The target is a bacterial RNA polymerase sigma-70 domain-containing protein.

Target sequence: MMATKNMNITEILEGFHKVLDSLTEKERSVITRRMGFETKKETLQQIGDRYGITRERVRQIEDVGIQKIGRIMKVSNLAYIQEKGEEIVRMHGNIVTRDRLVSALIAELGIEGASYESILDIMLQSDFSLRRSKPKLGTHTYFYFPEVSKKMIESIHKEAVKILKRRGDIMEMSLLYETIRSNLFAQFGKLETIMIDSIMDVYIDIIKGEKKYIGLEKWKILNPSTLKDKAVYVLKKEKEPMHFMDISNKITEFFHEPVKISTIHNELIRNDDFVLIGRGIYVLKDWGYQSGTVLDVILDIFKKAGEPLSTDEITARVLKKRQVKKTTIYMNLQNKKYIERVGRNLYQAKA

Starting minibinder sequence: SRAMAEELLRYLRGYALEYYFPEGGDEELERLLRELAFARSDAEGDRAFGRLARYMARRGFSEMDIMNFYAAWLYAKHRLRKRYR

Here is the predicted structure of the unmutated complex.
Amino acid sequence: MMATKNMNITEILEGFHKVLDSLTEKERSVITRRMGFETKKETLQQIGDRYGITRERVRQIEDVGIQKIGRIMKVSNLAYIQEKGEEIVRMHGNIVTRDRLVSALIAELGIEGASYESILDIMLQSDFSLRRSKPKLGTHTYFYFPEVSKKMIESIHKEAVKILKRRGDIMEMSLLYETIRSNLFAQFGKLETIMIDSIMDVYIDIIKGEKKYIGLEKWKILNPSTLKDKAVYVLKKEKEPMHFMDISNKITEFFHEPVKISTIHNELIRNDDFVLIGRGIYVLKDWGYQSGTVLDVILDIFKKAGEPLSTDEITARVLKKRQVKKTTIYMNLQNKKYIERVGRNLYQAKA
Amino acid sequence: SRAMAEELLRYLRGYALEYYFPEGGDEELERLLRELAFARSDAEGDRAFGRLARYMARRGFSEMDIMNFYAAWLYAKHRLRKRYR
């Protein structure tokens, strides 16, 4: 299909207002209030209370309005938007979350803005070829073609959870998906990988991580929720001491969240999981770095060694625990109050 | 708490000598660190840090060096307040 020149957002809004003009005032009000288009978003109950009618009656009015929009869209200059939406759903294996579909459609149309998502959602809802999921606990809203059965969707999710629970840890997406295909082959025949992938997005308890890994939402390593957890993630990923500004930058990079450097730094300061070991340099407590002075570290090294140590041995062990210059270590070895020299380049704690 | 201020001073002195003044400090540094550790309010602390910051600048330390020392002070102060609670 050749791409047609896309309408700009002004043209789309004008066209959509014309579509709404063919509805009754009550139908238009219900639809616009339900989606929050140019008004505050309201629930079925809130609208019912406003008009003195039941929430079921509000739902009926909404359904009639959406069907009217669908008939009008077919003969309007906006029909191509529904066609592009259908194409995107097909490309995702005939099922895709509402948020992915709308985002992809916005990109395809070259428009941006949160207020435009509701218009596109309504246009997609009104498409007679598509189905929109009903609210269900534990799922995101999704669009699908009727050949994807509810039983198939649920079975794929149930199997994914079963495999992940048996493994007890994250796994590669490709391995999970192939195992699902194999285990459900007798029941459903060959399942397309892209459809399985799209179904994983539907369920809140399934989280996709970096580098094509997948696991359960309760396993926080894939989706750290607190700033502390994000800082821990960054340090574990980078596997080396980091300056607090670099930790902040990596959090922004990895989680796509603008966070003030001062906010990150305050978290590092107040949380005991982080240890300051240099000029703004932080590590995880579990890495075995010690707070305190270099002298304290040296004395602890002597205590654990139980024998005299060479300058080189002391230096190597201190540098594993602190980010300091070698001259700082050498100066501390001259502290005759706490350290004695017992040979050429050989030291121990003073008794 | 006087005990907390003395422990904060020991930390700041060690940190300064370890990372900024490996050849040793002077009497002015010791006085500045004591003023910082014994500050009785956040406002007094910020003023005391300002004096230390000017001292560090005169000794050729960068703005980043000074910010890192400020961070160490806040780190130590927070951890010690928690312990002495």

All structures and outcomes here come from comparing computed models of the complex, not from measurement.

## Mutant 1: Y20E

Would the Y20E mutant outcompete the starting design for the target?

Prediction: Yes, plausibly by a wide margin. In a binder loop, Y20 rests against target R279, whereas E20 forms a salt bridge with target K325. A flexible, polar side chain may suit this spot better than a ring, although contacts along binder helix 1 also shift. This mutant becomes the reference, the best design so far, on which further replacements are made.

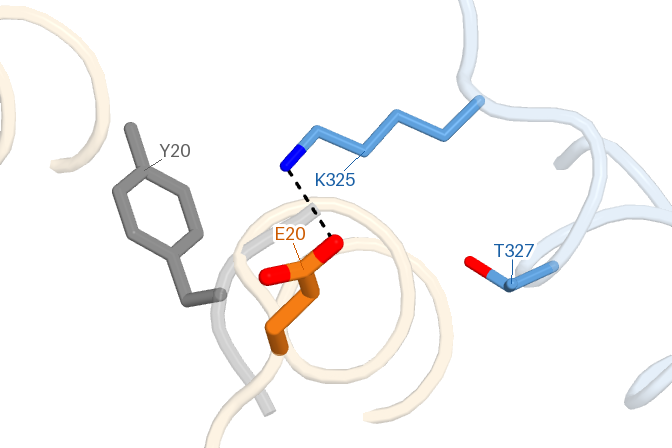
Y20E near target K325 and T327, with the old side chain gray, the new one orange and target residues blue. Here and below, any dashes link polar atoms that lie close in one sampled model; the text follows the consensus of the predictions, so the two can differ.

## Mutant 2: Y11F

Is Y11F bad news for binding?

Prediction: Yes, modelled binding suffers. In binder helix 1, Y11 lies against target G292 and T293. Phenylalanine lacks the hydroxyl and keeps only the T293 contact, a small change that does not clearly explain the loss. The reference keeps Y11.

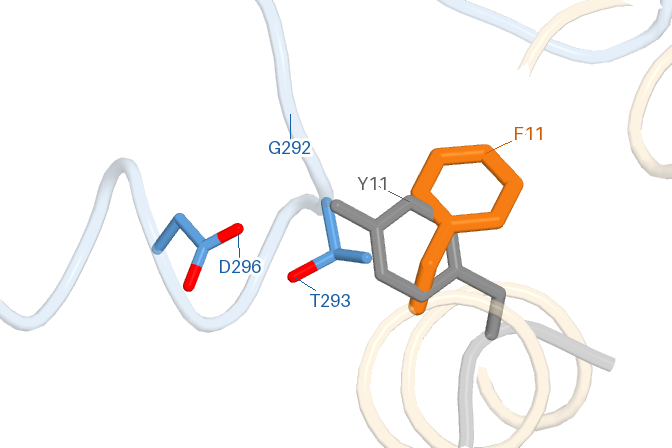
Y11F beside target G292, T293 and D296.

## Mutant 3: E63W

Is E63W deleterious to binding?

Prediction: Yes, it is expected to be deleterious. E63, in binder helix 4, has no lasting target contact. Tryptophan reaches target M245, but binder M67 loses its packing against target F244. The bulky ring may gain one hydrophobic contact at the expense of another. E63 stays.

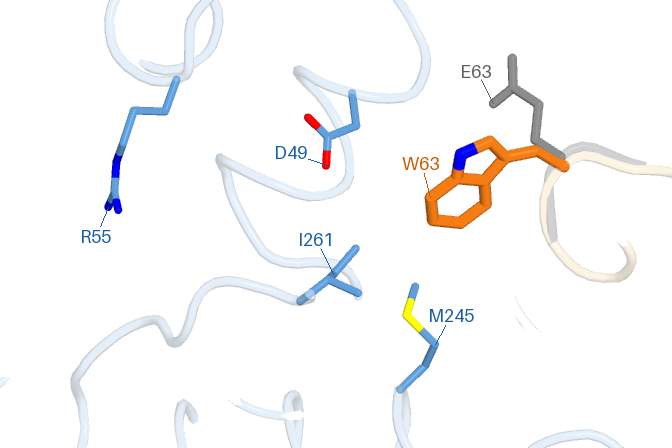
E63W with target M245 and I261.

## Mutant 4: L17G

How would L17G change the binder's engagement with the target?

Prediction: It weakens modelled engagement. L17, in binder helix 1, only grazes target T328 and N332, and glycine just brushes target M331. Nearby, binder E20 loses its salt bridge to target K325. Glycine may loosen the helix and the loop that follows, so the reference keeps L17.

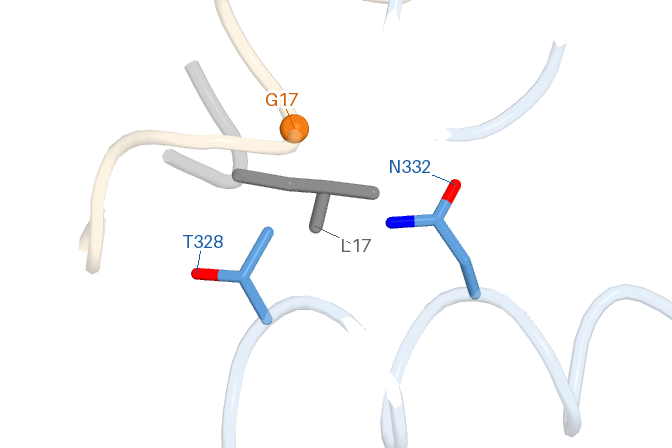
L17G near target T328 and N332.

## Mutant 5: N68D

Does N68D do anything to binding at all?

Prediction: Yes, it weakens computed binding. N68, in binder helix 4, hydrogen-bonds to target H243 and the backbone of target R279. Aspartate keeps the first bond, loses the second and forms no salt bridge with R279. It may be too short to put its charge to use. N68 stays.

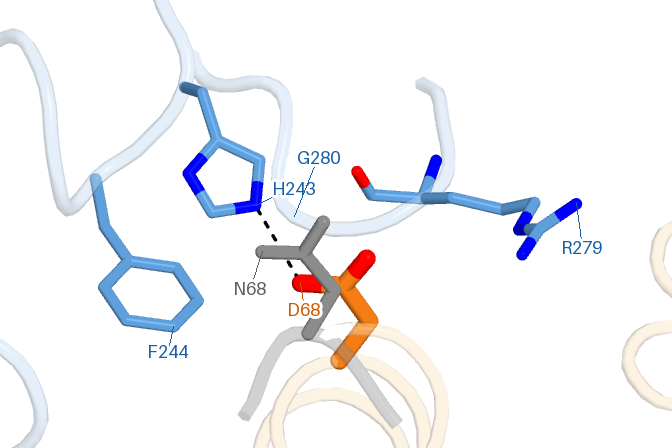
N68D among target H243, F244, R279 and G280.

## Mutant 6: R79Y

Does binding survive R79Y intact?

Prediction: No, it is expected to weaken. R79, in binder helix 4, hydrogen-bonds to the target backbone at I269, N271 and F274 and forms a salt bridge with target D272. Tyrosine makes no stable contact, probably because it lacks arginine's positive charge and multiple hydrogen-bond donors. The reference keeps R79.

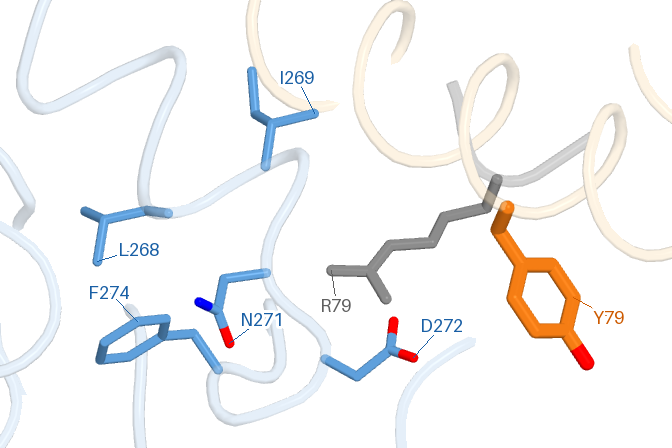
R79Y beside target I269, N271, D272 and F274.

## Mutant 7: R79M

Would the R79M mutant outcompete the reference?

Prediction: No, plausibly it would lose. Methionine gives up the arginine's backbone hydrogen bonds and salt bridge, and only skims target S291. A long, flexible side chain is apparently not enough without the charged tip. R79 again stays.

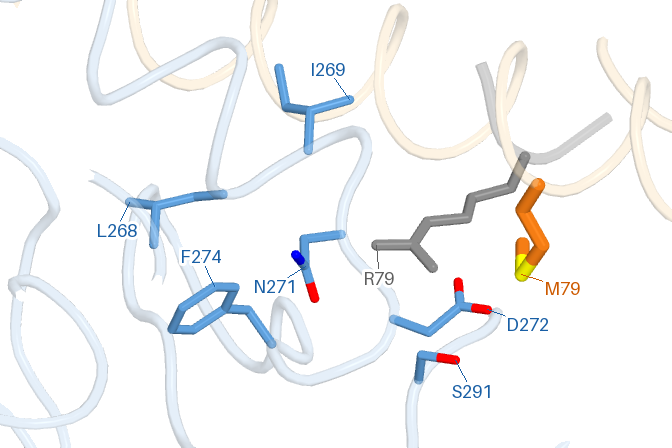
R79M with target I269, N271, D272, F274 and S291.

## Mutant 8: E18A

Is E18A bad news for binding?

Prediction: Yes, predicted binding suffers. E18, in binder helix 1, packs against target V294 and V324 and pairs with target R322. Alanine loses that salt bridge and most of the packing, while binder E20 switches partners from target K325 to R279. A methyl group seems too little to hold this region in place. E18 stays.

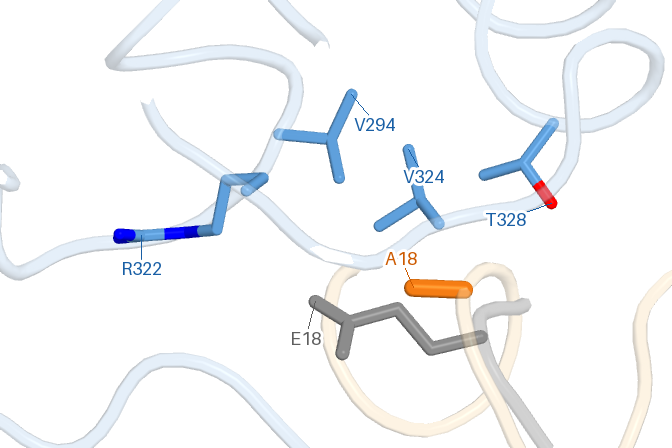
E18A among target V294, R322, V324 and T328.

## Mutant 9: E18D and N68E

Are E18D and N68E together deleterious to binding?

Prediction: No, the pair is expected to be advantageous. The shorter binder D18 gives up the salt bridge to target R322 but hydrogen-bonds to target T328 and the backbone of target K325. Binder E68 keeps the hydrogen bond to target H243, packs against target F244 and gains a salt bridge to target R279.

Glutamate may have the reach that aspartate lacks at position 68, but neither replacement is tested alone, so neither can take the credit. Both enter the new reference.

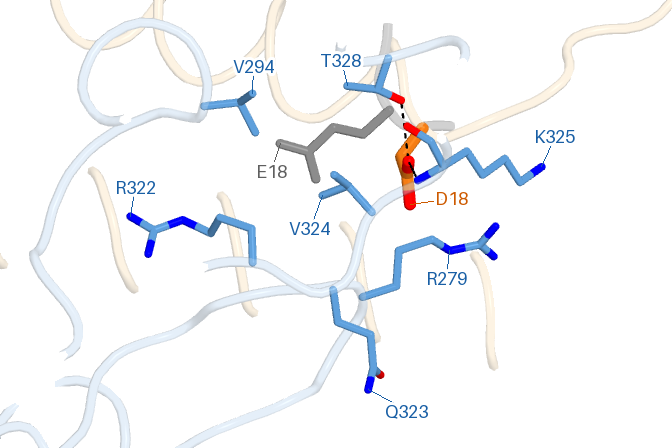
E18D with target R279, R322, V324, K325 and T328.

## Mutant 10: Y75W

How would Y75W change engagement with the target?

Prediction: It weakens modelled engagement. Y75, in binder helix 4, sits against target I269, V275, L276 and Y282 and hydrogen-bonds to the L276 backbone. Tryptophan keeps much of the packing but loses that bond and the Y282 contact, and binder R79 loses its salt bridge to target D272. The patch seems to suit tyrosine's size and hydroxyl, and Y75 stays.

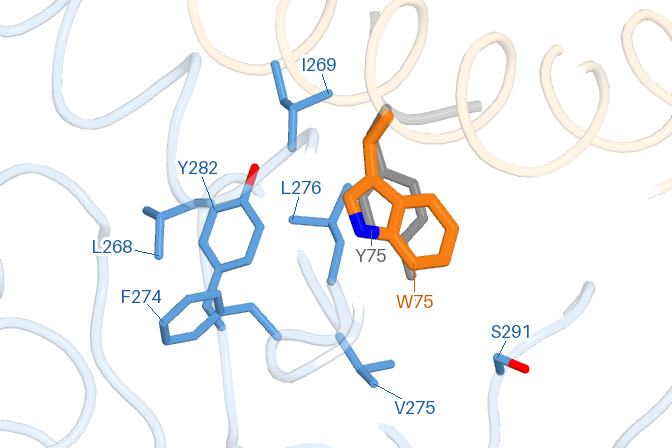
Y75W against target I269, V275, L276, Y282 and S291.

## Mutant 11: E68S

Does E68S do anything to binding at all?

Prediction: Yes, it weakens computed binding. Serine still touches target F244 but loses the hydrogen bond to target H243 and the salt bridge to target R279. Being short and neutral, it probably cannot link those partners. The reference keeps E68.

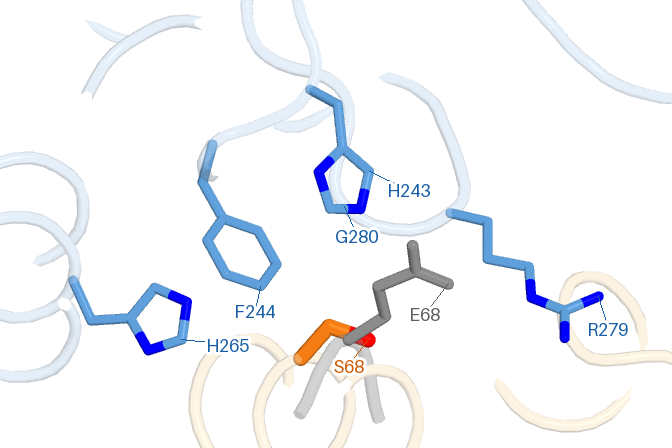
E68S near target H243, F244 and R279.

## Mutant 12: E68W

Does binding survive E68W intact?

Prediction: No, it is expected to weaken sharply. The mutant cannot be placed reliably on the target, so its contacts are unknown. A large ring plausibly fails to fit where glutamate links target H243 and R279. E68 stays.

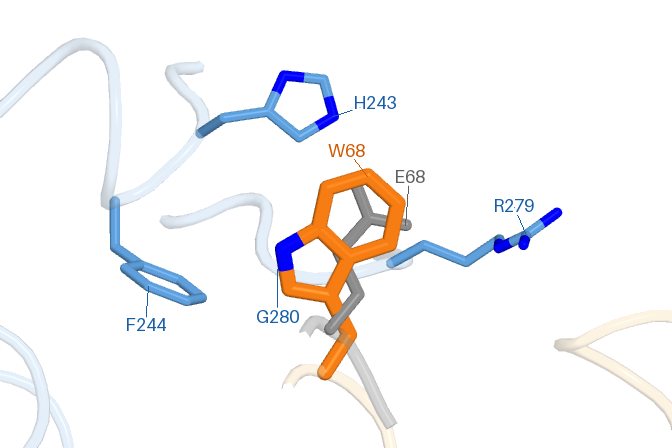
E68W with target H243, F244, R279 and G280.

## Mutant 13: Y11L

Would the Y11L mutant outcompete the reference?

Prediction: Yes, plausibly it would. Binder Y11 packs against target T293, while leucine only brushes target T293 and D296. Its neighbours rearrange: binder Y15 moves onto T293, binder L17 meets target N332, and binder D18 hydrogen-bonds to the backbone of target V294.

Since phenylalanine fares worse than tyrosine in an earlier reference, the gain may come from removing the ring and letting helix 1 settle differently. This mutant becomes the reference.

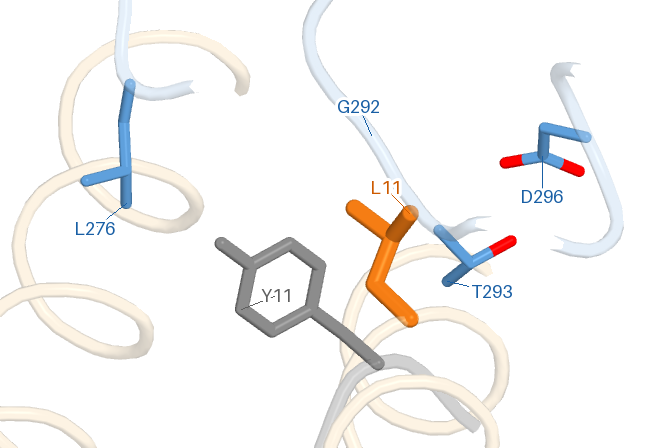
Y11L beside target G292, T293 and D296.

## Mutant 14: A72L and R79Q

Are A72L and R79Q together bad news for binding?

Prediction: Yes, modelled binding suffers. In binder helix 4, L72 packs against target L276, which alanine hardly reaches. Binder Q79, however, loses the arginine's backbone hydrogen bonds and salt bridge, keeping only slight contact with target D272. The other R79 mutants suggest that this loss is the cause, but the effect of A72L alone is unknown. Neither replacement is kept.

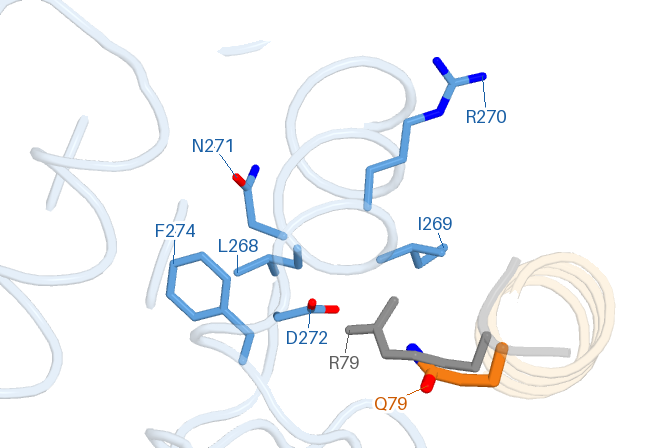
R79Q near target I269, N271, D272 and F274.

## Mutant 15: R10V and D65E

Are R10V and D65E together deleterious to binding?

Prediction: Yes, they are computed to be deleterious. In binder helix 1, valine removes R10's salt bridge to target D296 and finds no regular partner. In binder helix 4, E65 keeps the salt bridge that D65 makes with target R279. The lost charge pair is a plausible cause, though the two effects are not separated. The reference is unchanged.

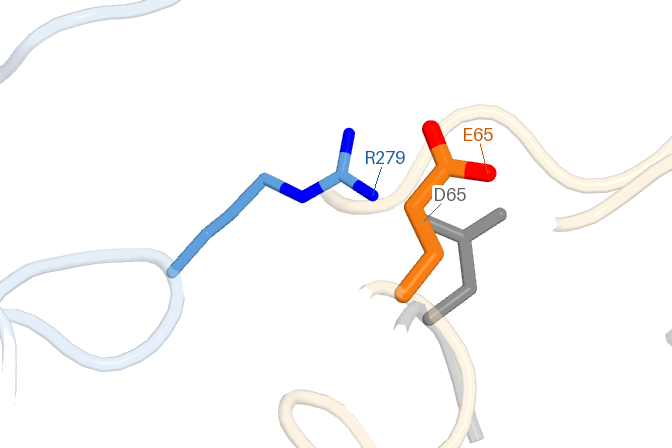
D65E beside target R279.

## Mutant 16: E20R

How would E20R change engagement with the target?

Prediction: It leaves modelled engagement about the same. Arginine loses the glutamate's salt bridge to target K325, but hydrogen-bonds to target T327 and T328 and lies against target M331. These contacts seem to compensate, suggesting that this loop position does not require a negative charge. The reference keeps E20.

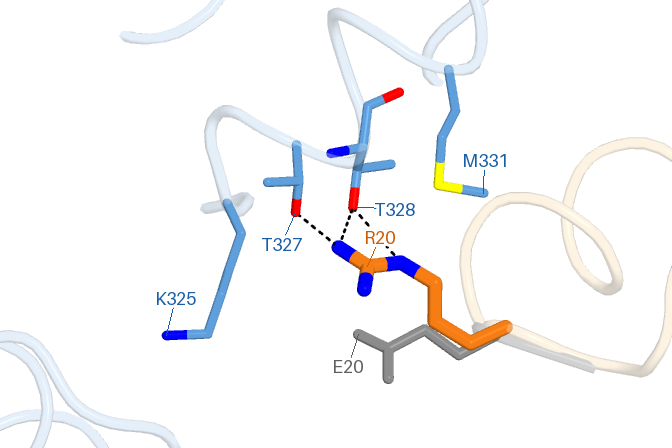
E20R with target K325, T327, T328 and M331.

## What this target wants from a binder

The best design overall is mutant 13, which carries Y11L, E18D, Y20E and N68E and is predicted to bind far better than the start.

Final sequence: SRAMAEELLRLLRGYALDYEFPEGGDEELERLLRELAFARSDAEGDRAFGRLARYMARRGFSEMDIMEFYAAWLYAKHRLRKRYR

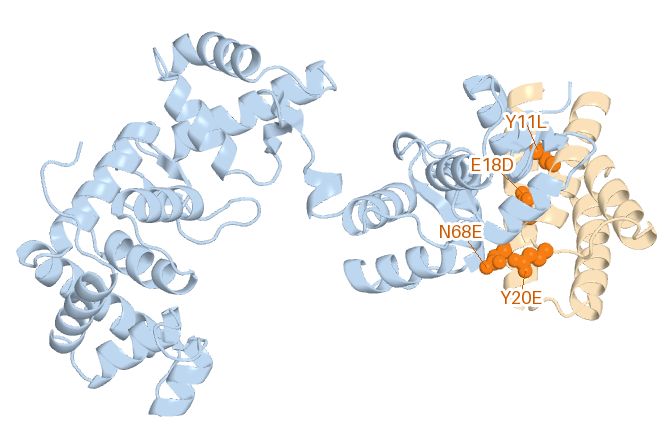
The final complex, with the target pale blue, the binder pale orange and the side chains that differ from the start as orange spheres.

On binder helix 4, the predictions favor arginine at 79 for target D272 and the nearby backbone, and tyrosine at 75 for the hydrophobic patch around target I269 and L276. They favor glutamate at 68, linking target H243 and R279. Binder D65 also pairs with R279, while binder M64, M67, L74, H78 and K82 add contacts that no replacement tests.

On binder helix 1 and its loop, the predictions favor leucine over an aromatic ring at 11, leucine over glycine at 17, an acidic residue at 18, and a long charged side chain of either sign at 20. Binder R10, paired with target D296, is probably worth keeping.

The predictions disfavor replacing binder R79 with a neutral residue, shortening position 68 to aspartate or serine, trimming 18 to alanine, and placing tryptophan at 63, 75 or especially 68.